# A helical minibinder against a phage receiver domain

The chemical problem at this site is to cover nonpolar surface while accommodating the charged and polar groups around it. The target is a cyclic-phosphate processing Receiver domain-containing protein from unclassified Caudoviricetes, and the sequence used may be just one domain of it. Its tryptophan and isoleucine side chains share a face with arginines, glutamates and amides.

Target sequence: MKIWVDDERPMPWTDGIRDITRIHATTSEEAIQWLEAWRRNNAQRDRPLGYMVDEVSLDHDLGGDDTGMKVLDWMIEHEVWPQELTIHTSNPPARKQMLAAANAEAPEWVNISVIYDHLKKEDSE

Starting binder, 79 residues: NIFFIIFQNIKKRLIKLLGDIKEHLKKGGSSGYKEEVNKIGDSLMKEVDENVDKFTEEQLEILDMLLIRIYKEALKIDQ

Modelled complex:
């Protein structure tokens, strides 16, 4: 399961055959509901789900007072982590804060990275 | 193939349950529907787990994801 948390931009994952396992959440509350649903389903099974949350990708600014930091805070508090946590916000102070919090609190097996798509090919002026 | 028929049967029933929940949410709920949903969902979850050796990894991911979607929608019944 991969979760894209962004109020405006579409998911980058284009493998149409896996649509049911790709989730676009537009609010922190919606993203948390998906993580909670996964956690509860995983706890009720007679087998370990071999399916962790594969990726959560967070924007920071989700409209109004809503932020991706709320999702990260929930993950820290409830000890629910994806295999890959990516931060794709274009807000530099928020990106630094989220990266620092994730690196401090996430288990060592969590791969944490930043998506720099719109920053990587800027010409020098 | 008998294993594919088992997969398709369980998948169809999960999709139907998910659709029924969504329709119920649009109409407004009667009391007790969440308990009925949980009972049906638990039965289908048990069927998935009892037949896990008959599914490919991809098929099992689809069935488990449908169960997750059902629980997520079911949370809304009492909201």
């Amino acid at each position: 399961m991969k979760i894209w948390v962004d109020d405006e931009r579409p998911m980058p994952w284009t493998d149409g055959i896996r649509d049911i396992t790709r989730i676009h959440a537009t609010t922190s509350e919606e993203a948390i509901q998906w993580l909670e649903a996964w956690r509860r389903n995983n706890a009720q099974r007679d087998r370990p789900l071999g399916y962790m949350v594969d990726e959560v990708s967070l924007d920071h600014d989700l409209g109004g007072d809503d932020t991706g930091m709320k999702v990260l805070d929930w993950m820290i508090e409830h000890e629910v982590w994806p295999q890959e946590l990516t931060i794709h916000t274009s807000n530099p102070p928020a990106r630094k804060q989220m990266l620092a919090a994730a690196n401090a609190e996430a288990p060592e097996w969590v791969n944490i990275s930043v998506i720099y798509d719109h920053l990587k090919k800027e010409d020098s002026e | 193939n008998i294993f594919f028929i088992i997969f398709q049967n369980i998948k169809k029933r999960l999709i139907k349950l998910l659709g029924d929940i969504k329709e119920h949410l649009k109409k407004g709920g009667s009391s007790g529907y969440k308990e009925e949903v949980n009972k049906i969902g638990d039965s289908l979850m048990k069927e998935v787990d009892e037949n896990v050796d008959k599914f490919t990894e991809e098929q099992l991911e689809i069935l488990d994801m449908l169960l997750i979607r059902i629980y997520k929608e079911a949370l809304k019944i009492d909201q």

The binder lays helix 3 across the target's Ile20, Trp34 and Trp38, while helix 2 meets the target's Arg45 and Arg47. Each step mutates the binder, starting from the running best. All structures and binding outcomes here are computational estimates, and none has been measured.

## Helix 3 beside the target's Thr21, Asn41 and Ile20

Step 1. The E61M variant is predicted to be a stronger binder than the starting design. Binder Glu61 packs against target Thr21 but lies near the like-charged Asp54. Methionine keeps the Thr21 contact and adds target Tyr51, so the gain probably combines relieved repulsion with more nonpolar packing. E61M is carried forward.

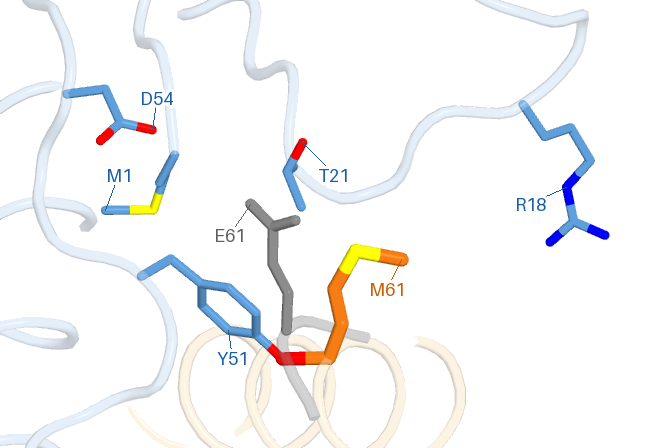
E61M near target Thr21, Tyr51 and Asp54, with the old side chain gray, the new one orange and target residues blue. In every panel, a dashed line is a polar contact in that particular model; a bond that most other predictions lack is treated as absent in the text.

Step 2. L67N is predicted to bind more tightly than the running best. In helix 3, binder Leu67 only grazes target Asn41 and Arg45, whereas asparagine hydrogen-bonds to Asn41. An amide plausibly suits these polar neighbors better than a hydrocarbon does. L67N is kept.

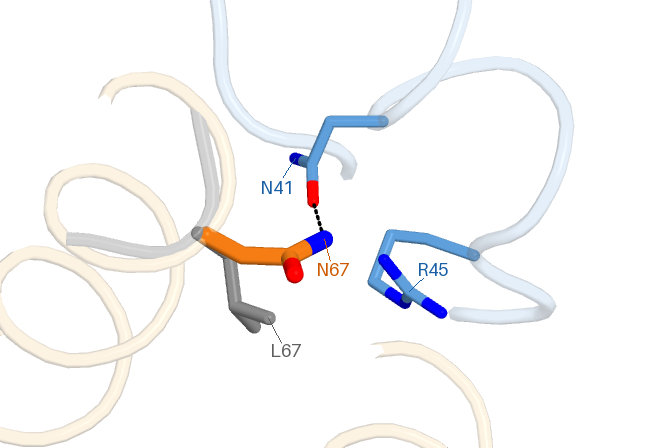
L67N beside target Asn41 and Arg45.

Step 3. With R69V, predicted affinity falls. Binder Arg69 hydrogen-bonds to the backbone of target Ile20 and packs against Ile20 and Trp34. Valine, short and without a side-chain donor, retains only Trp34, and the bond from binder Asn67 to target Asn41 also disappears. Arg69 stays.

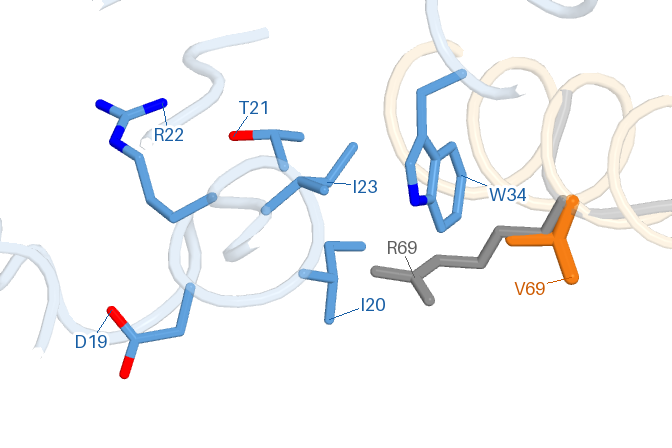
R69V near target Ile20 and Trp34.

## The target's Arg45 edge and Trp34 patch

Step 4. Modelled binding by the M45E variant trails the running best by a wide margin. In helix 2, binder Met45 packs against target Arg45. Glutamate might seem a natural partner for arginine, but it makes only glancing contact. Nearby, binder Asp49 loses its salt bridge to Arg45 and sits close to the target's acidic Asp46. Met45 is retained.

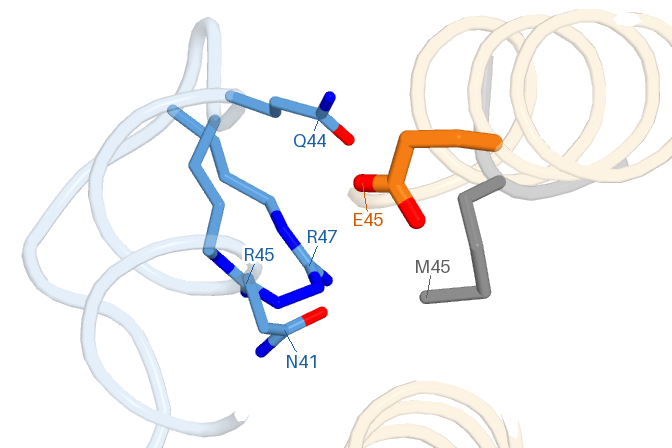
M45E among target Asn41, Gln44, Arg45 and Arg47.

Step 5. Predicted affinity following I68L/R69K turns out much lower. Binder Ile68 sits against target Trp34, Ala37, Trp38, Asn41 and Tyr51, and leucine trades Asn41 for Met1. Lysine at 69 keeps Trp34 but loses both the packing and the backbone bond to Ile20. Either conservative swap could be responsible, and neither is kept.

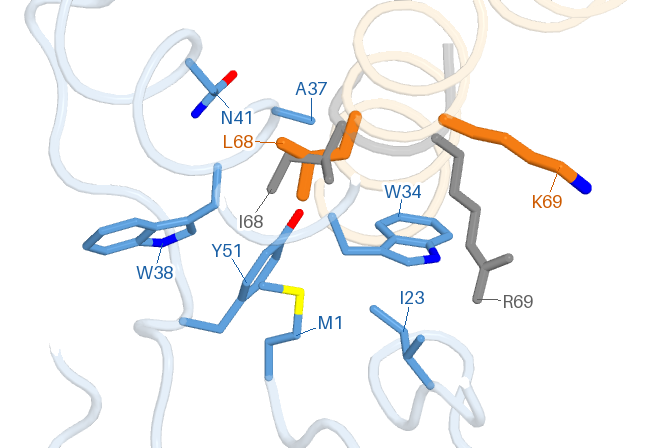
I68L/R69K with target Met1, Trp34, Ala37, Trp38, Asn41 and Tyr51.

Step 6. The computed effect of I68Y on binding is strongly negative. The model finds no reliable bound arrangement, so the new contacts cannot be described. The space that binder Ile68 fills beside target Trp34 and Trp38 may be too small for a phenol ring. Ile68 stays.

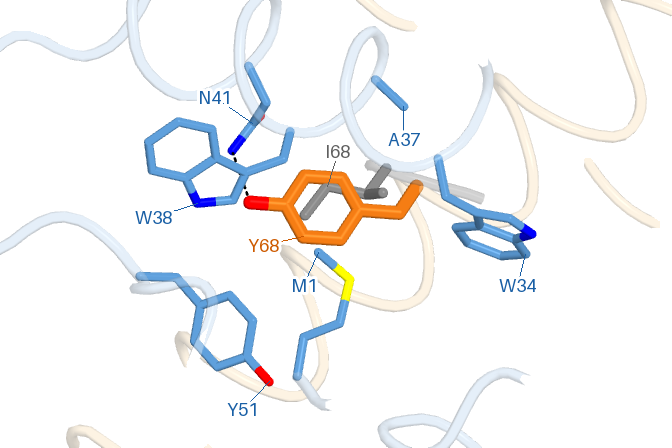
I68Y with target Trp34, Ala37, Trp38, Asn41 and Tyr51.

Step 7. The M45H variant is expected to be a weaker binder than the running best. Histidine leaves target Arg45 to pack against Gln44 and hydrogen-bond to its backbone. As with glutamate here, binder Asp49 loses its bridge to Arg45, which suggests that methionine helps position the arginine. The mutation is dropped.

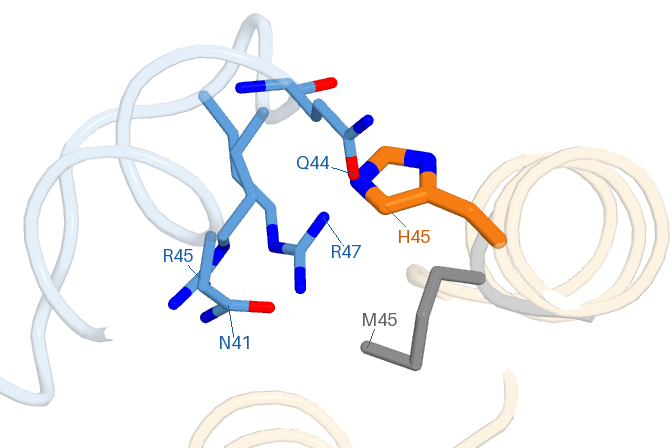
M45H near target Gln44 and Arg45.

Step 8. V52I/D64E is predicted to loosen binding. Binder residue 52, in helix 2, packs against target Arg47 either way. In helix 3, Glu64 keeps the aspartate's salt bridge to Arg47 and its packing on target Tyr51, and adds a hydrogen bond to Asn41. These contacts do not explain the decline, and the pair is set aside.

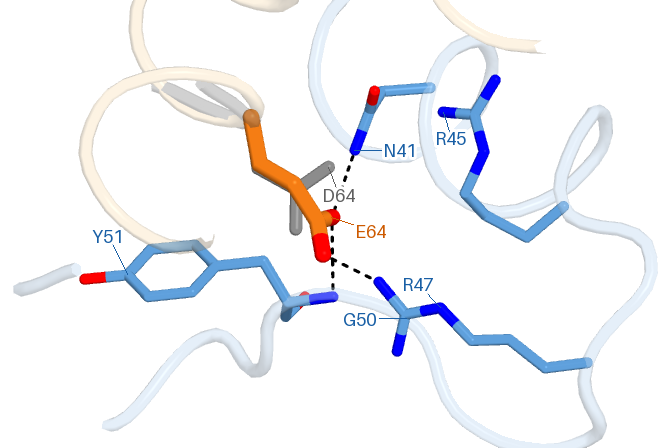
D64E near target Asn41, Arg47 and Tyr51.

Step 9. With R69M, modelled affinity drops. Methionine preserves the packing against target Ile20 and Trp34 but cannot donate a hydrogen bond to the Ile20 backbone. Valine and lysine also miss that bond, pointing to a role for arginine's guanidinium, although binder Asn67 and Tyr71 lose hydrogen bonds here too. Arg69 remains.

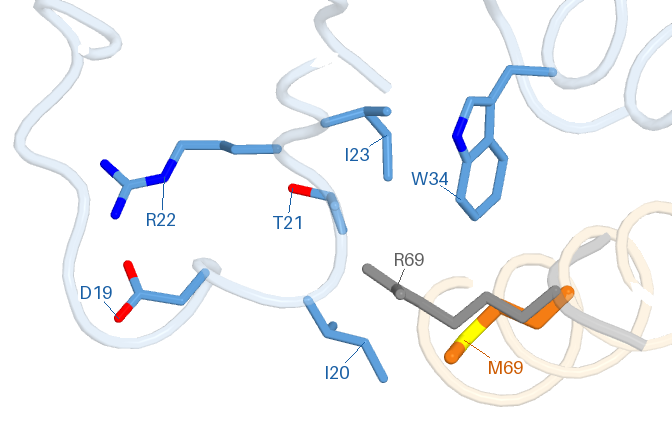
R69M against target Ile20 and Trp34.

## Along the length of helix 3

Step 10. Predicted binding by the E57L variant falls behind the running best. At the near end of helix 3, both side chains only brush target Leu49, so leucine finds little to bury. Binder Met65 also loses contact with target Tyr51, but the cause of the decline is unclear. Glu57 stays.

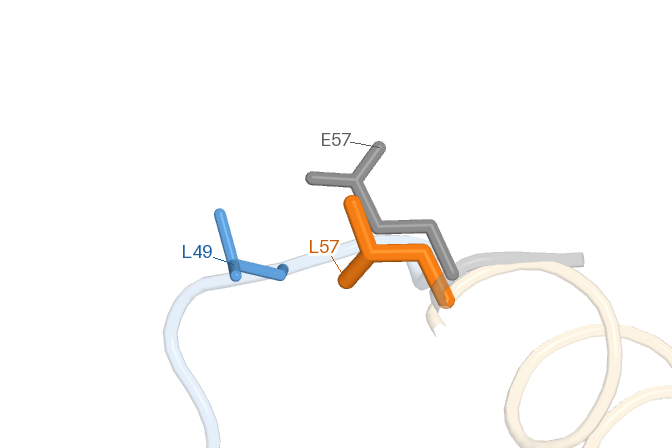
E57L near target Leu49.

Step 11. Computed affinity following K72F comes out higher. Binder Lys72 packs against target Gln33 and Trp34 and hydrogen-bonds to Gln33. Phenylalanine gives up the side-chain amine, keeps both packing partners and extends to Glu30. A broad ring probably covers this stretch of target helix better than a flexible, charged chain. K72F joins the running best.

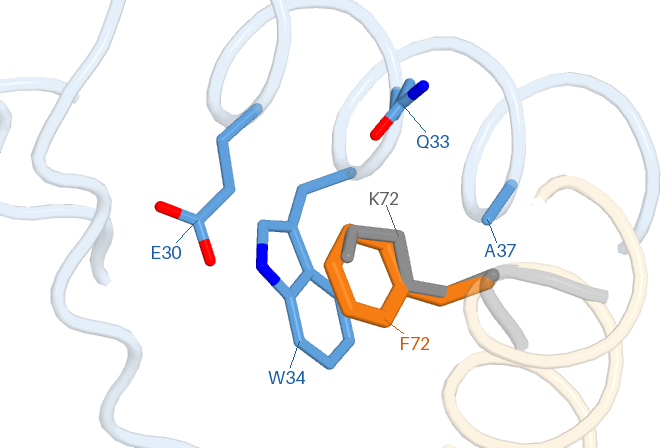
K72F against target Glu30, Gln33 and Trp34.

Step 12. The predicted effect of N67Q is neutral. The longer amide loses the hydrogen bond to target Asn41 and only skims Asn41 and Arg45, while binder Asp42 gains a salt bridge to Arg45. That bridge may compensate, or polarity at 67 may matter more than the particular bond. Asn67 is retained.

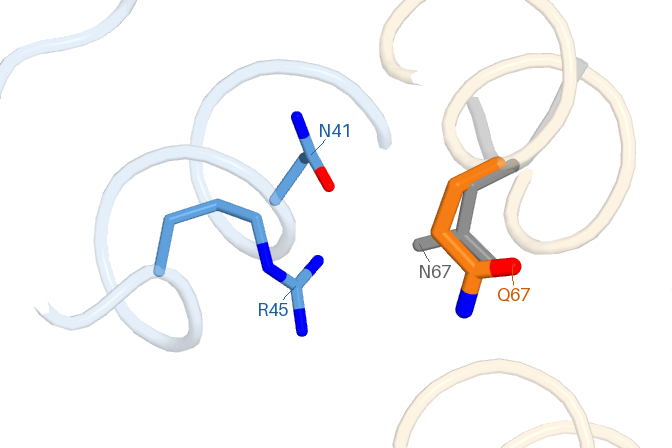
N67Q beside target Asn41 and Arg45.

Step 13. The M65F/N67L variant is predicted to be a far weaker binder. Phenylalanine keeps binder Met65's contacts with target Met1, Ile20 and Thr21, but exchanges Tyr51 for Ile23 and Trp34. Binder Leu66 loses its packing on target Ile20, and Arg69 its backbone bond, suggesting that the ring displaces its neighbors. Leu67 also reverses the mutation kept in step 2, so the blame cannot be assigned to the ring alone. Both mutations are dropped.

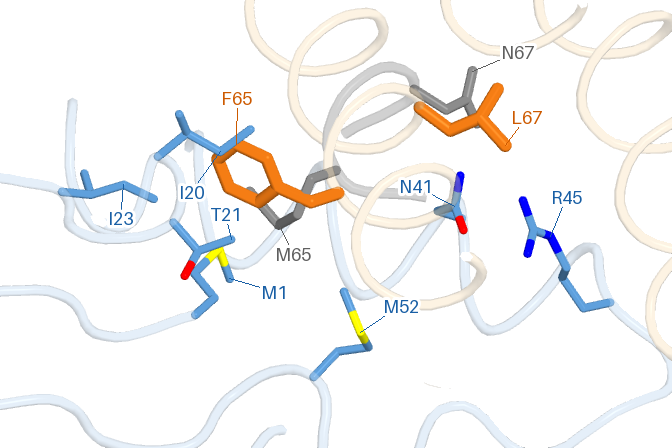
M65F/N67L with target Met1, Ile20, Thr21, Ile23, Asn41 and Arg45.

## The target's Arg40, Arg18 and Gln33, and the Trp38 patch

Step 14. N38F/E58D is expected to tighten binding. In helix 2, binder Asn38 hardly reaches target Arg40, whereas phenylalanine packs against it, a pairing that can offer cation–π attraction. In helix 3, Asp58 keeps the glutamate's salt bridge to target Arg18 but loses its packing. New bonds also link binder Asp42 to target Arg40, and binder Asp64 to target Asn41 and Arg45. This step cannot separate the two mutations, and both are carried forward.

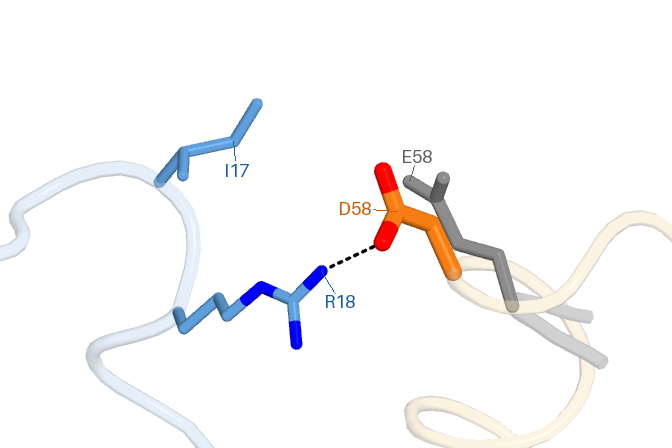
E58D near target Ile17 and Arg18.

Step 15. With L75Y/K76S, predicted affinity stays about where it was. Late in helix 3, tyrosine covers the same target residues as binder Leu75: Gln33, Glu36 and Ala37. Serine at 76 turns a marginal contact with Gln33 into a hydrogen bond, which may be worth little where water can compete. The pair is not kept.

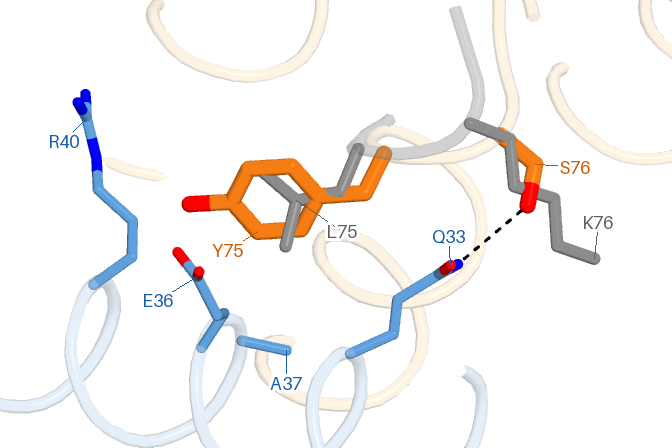
L75Y/K76S beside target Gln33, Glu36 and Ala37.

Step 16. Modelled binding by the Q79R variant resembles that of the running best. At the binder's C-terminus, arginine keeps glutamine's hydrogen bond to target Gln33, packs against Gln33 and Glu29, and forms a salt bridge with Glu29. The cost of ordering and desolvating a terminal side chain may cancel the benefit. Gln79 stays.

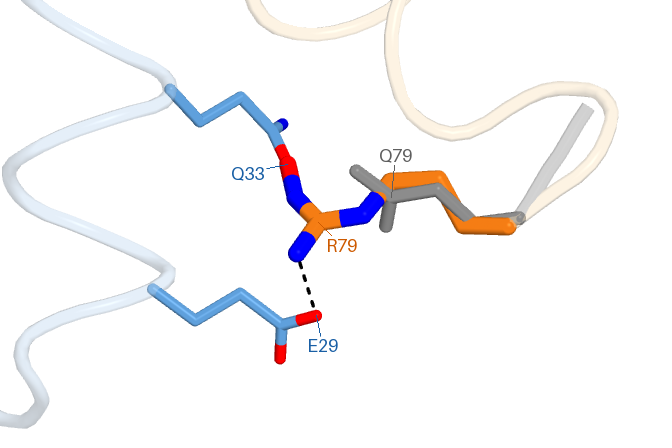
Q79R near target Glu29 and Gln33.

Step 17. Expected affinity following F38Q is lower. Glutamine makes no lasting contact where binder Phe38 packs against target Arg40, and the bonds gained by binder Asp42 and Asp64 in step 14 vanish. The ring therefore appears to support this polar network and probably contributed to that earlier gain. Phe38 is retained.

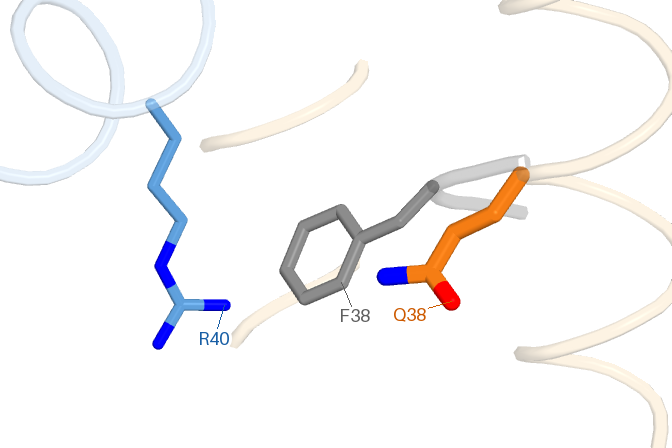
F38Q near target Arg40.

Step 18. The computed effect of D58E/L75M is roughly neutral. Glutamate at binder position 58 loses the salt bridge to target Arg18, and methionine at 75 keeps target Glu36 and Ala37 but leaves Gln33. Unless the changes offset each other, neither lost contact seems essential. The running best is unchanged.

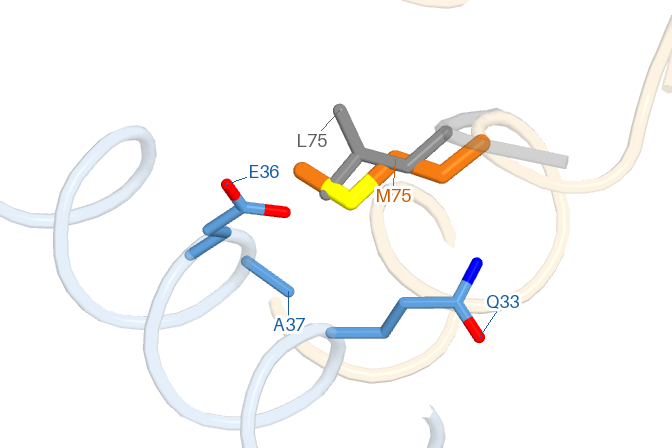
L75M beside target Gln33, Glu36 and Ala37.

Step 19. The L66I/I68Y variant is predicted to bind much more weakly. Isoleucine at 66 loses binder Leu66's hold on target Ile20. Tyr68 hydrogen-bonds to the backbone of target Tyr51 and still touches Met1, Trp38 and Asn41, but gives up packing on Trp34, Ala37 and Tyr51. I68Y alone fared poorly in step 6, so the ring is the leading suspect, though L66I may contribute. Neither is kept.

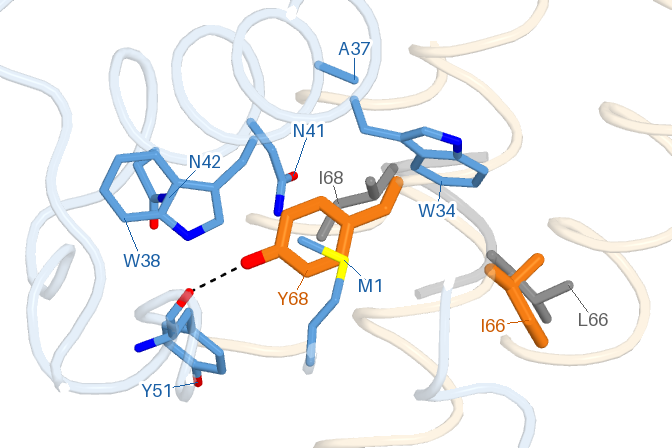
I68Y/L66I with target Met1, Trp34, Ala37, Trp38, Asn41 and Tyr51.

## What this target wants from a binder

The best design overall comes from step 14 and carries N38F/E58D/E61M/L67N/K72F. Its interface is modelled with confidence, and it is predicted to bind far better than the starting design.

Final binder: NIFFIIFQNIKKRLIKLLGDIKEHLKKGGSSGYKEEVFKIGDSLMKEVDENVDKFTEDQLMILDMLNIRIYFEALKIDQ

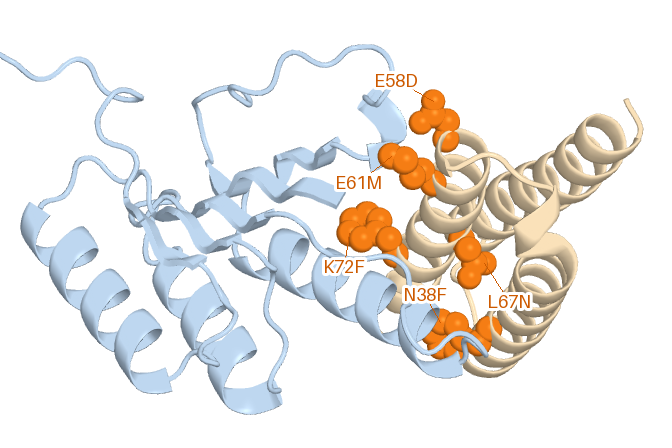
The final complex, with the target pale blue, the binder pale orange and the side chains that differ from the start as orange spheres.

The predictions favor a closely fitted nonpolar face on binder helix 3. Ile68 sits against target Trp34, Ala37 and Trp38, Met65 and Leu66 cover target Ile20, and Met61 replaces an acid near target Asp54. Binder Arg69 appears to need both its length and its donor group to pack on Ile20 and bond to its backbone. Position 67 prefers an amide to leucine beside target Asn41.

Aromatic rings are favored at the flanks, with binder Phe72 over target Gln33 and Trp34, and binder Phe38 on target Arg40. Target Arg45 is best met by methionine at binder position 45, with salt bridges supplied by binder Asp49 and Asp64. Binder positions 58, 75, 76 and 79 look more tolerant.

The predictions argue against tyrosine at 68, polar replacements for Met45 and giving up Arg69, and less certainly against a ring at 65. An added hydrogen bond or salt bridge does not reliably raise predicted affinity here, and appears to be a poor trade for established packing.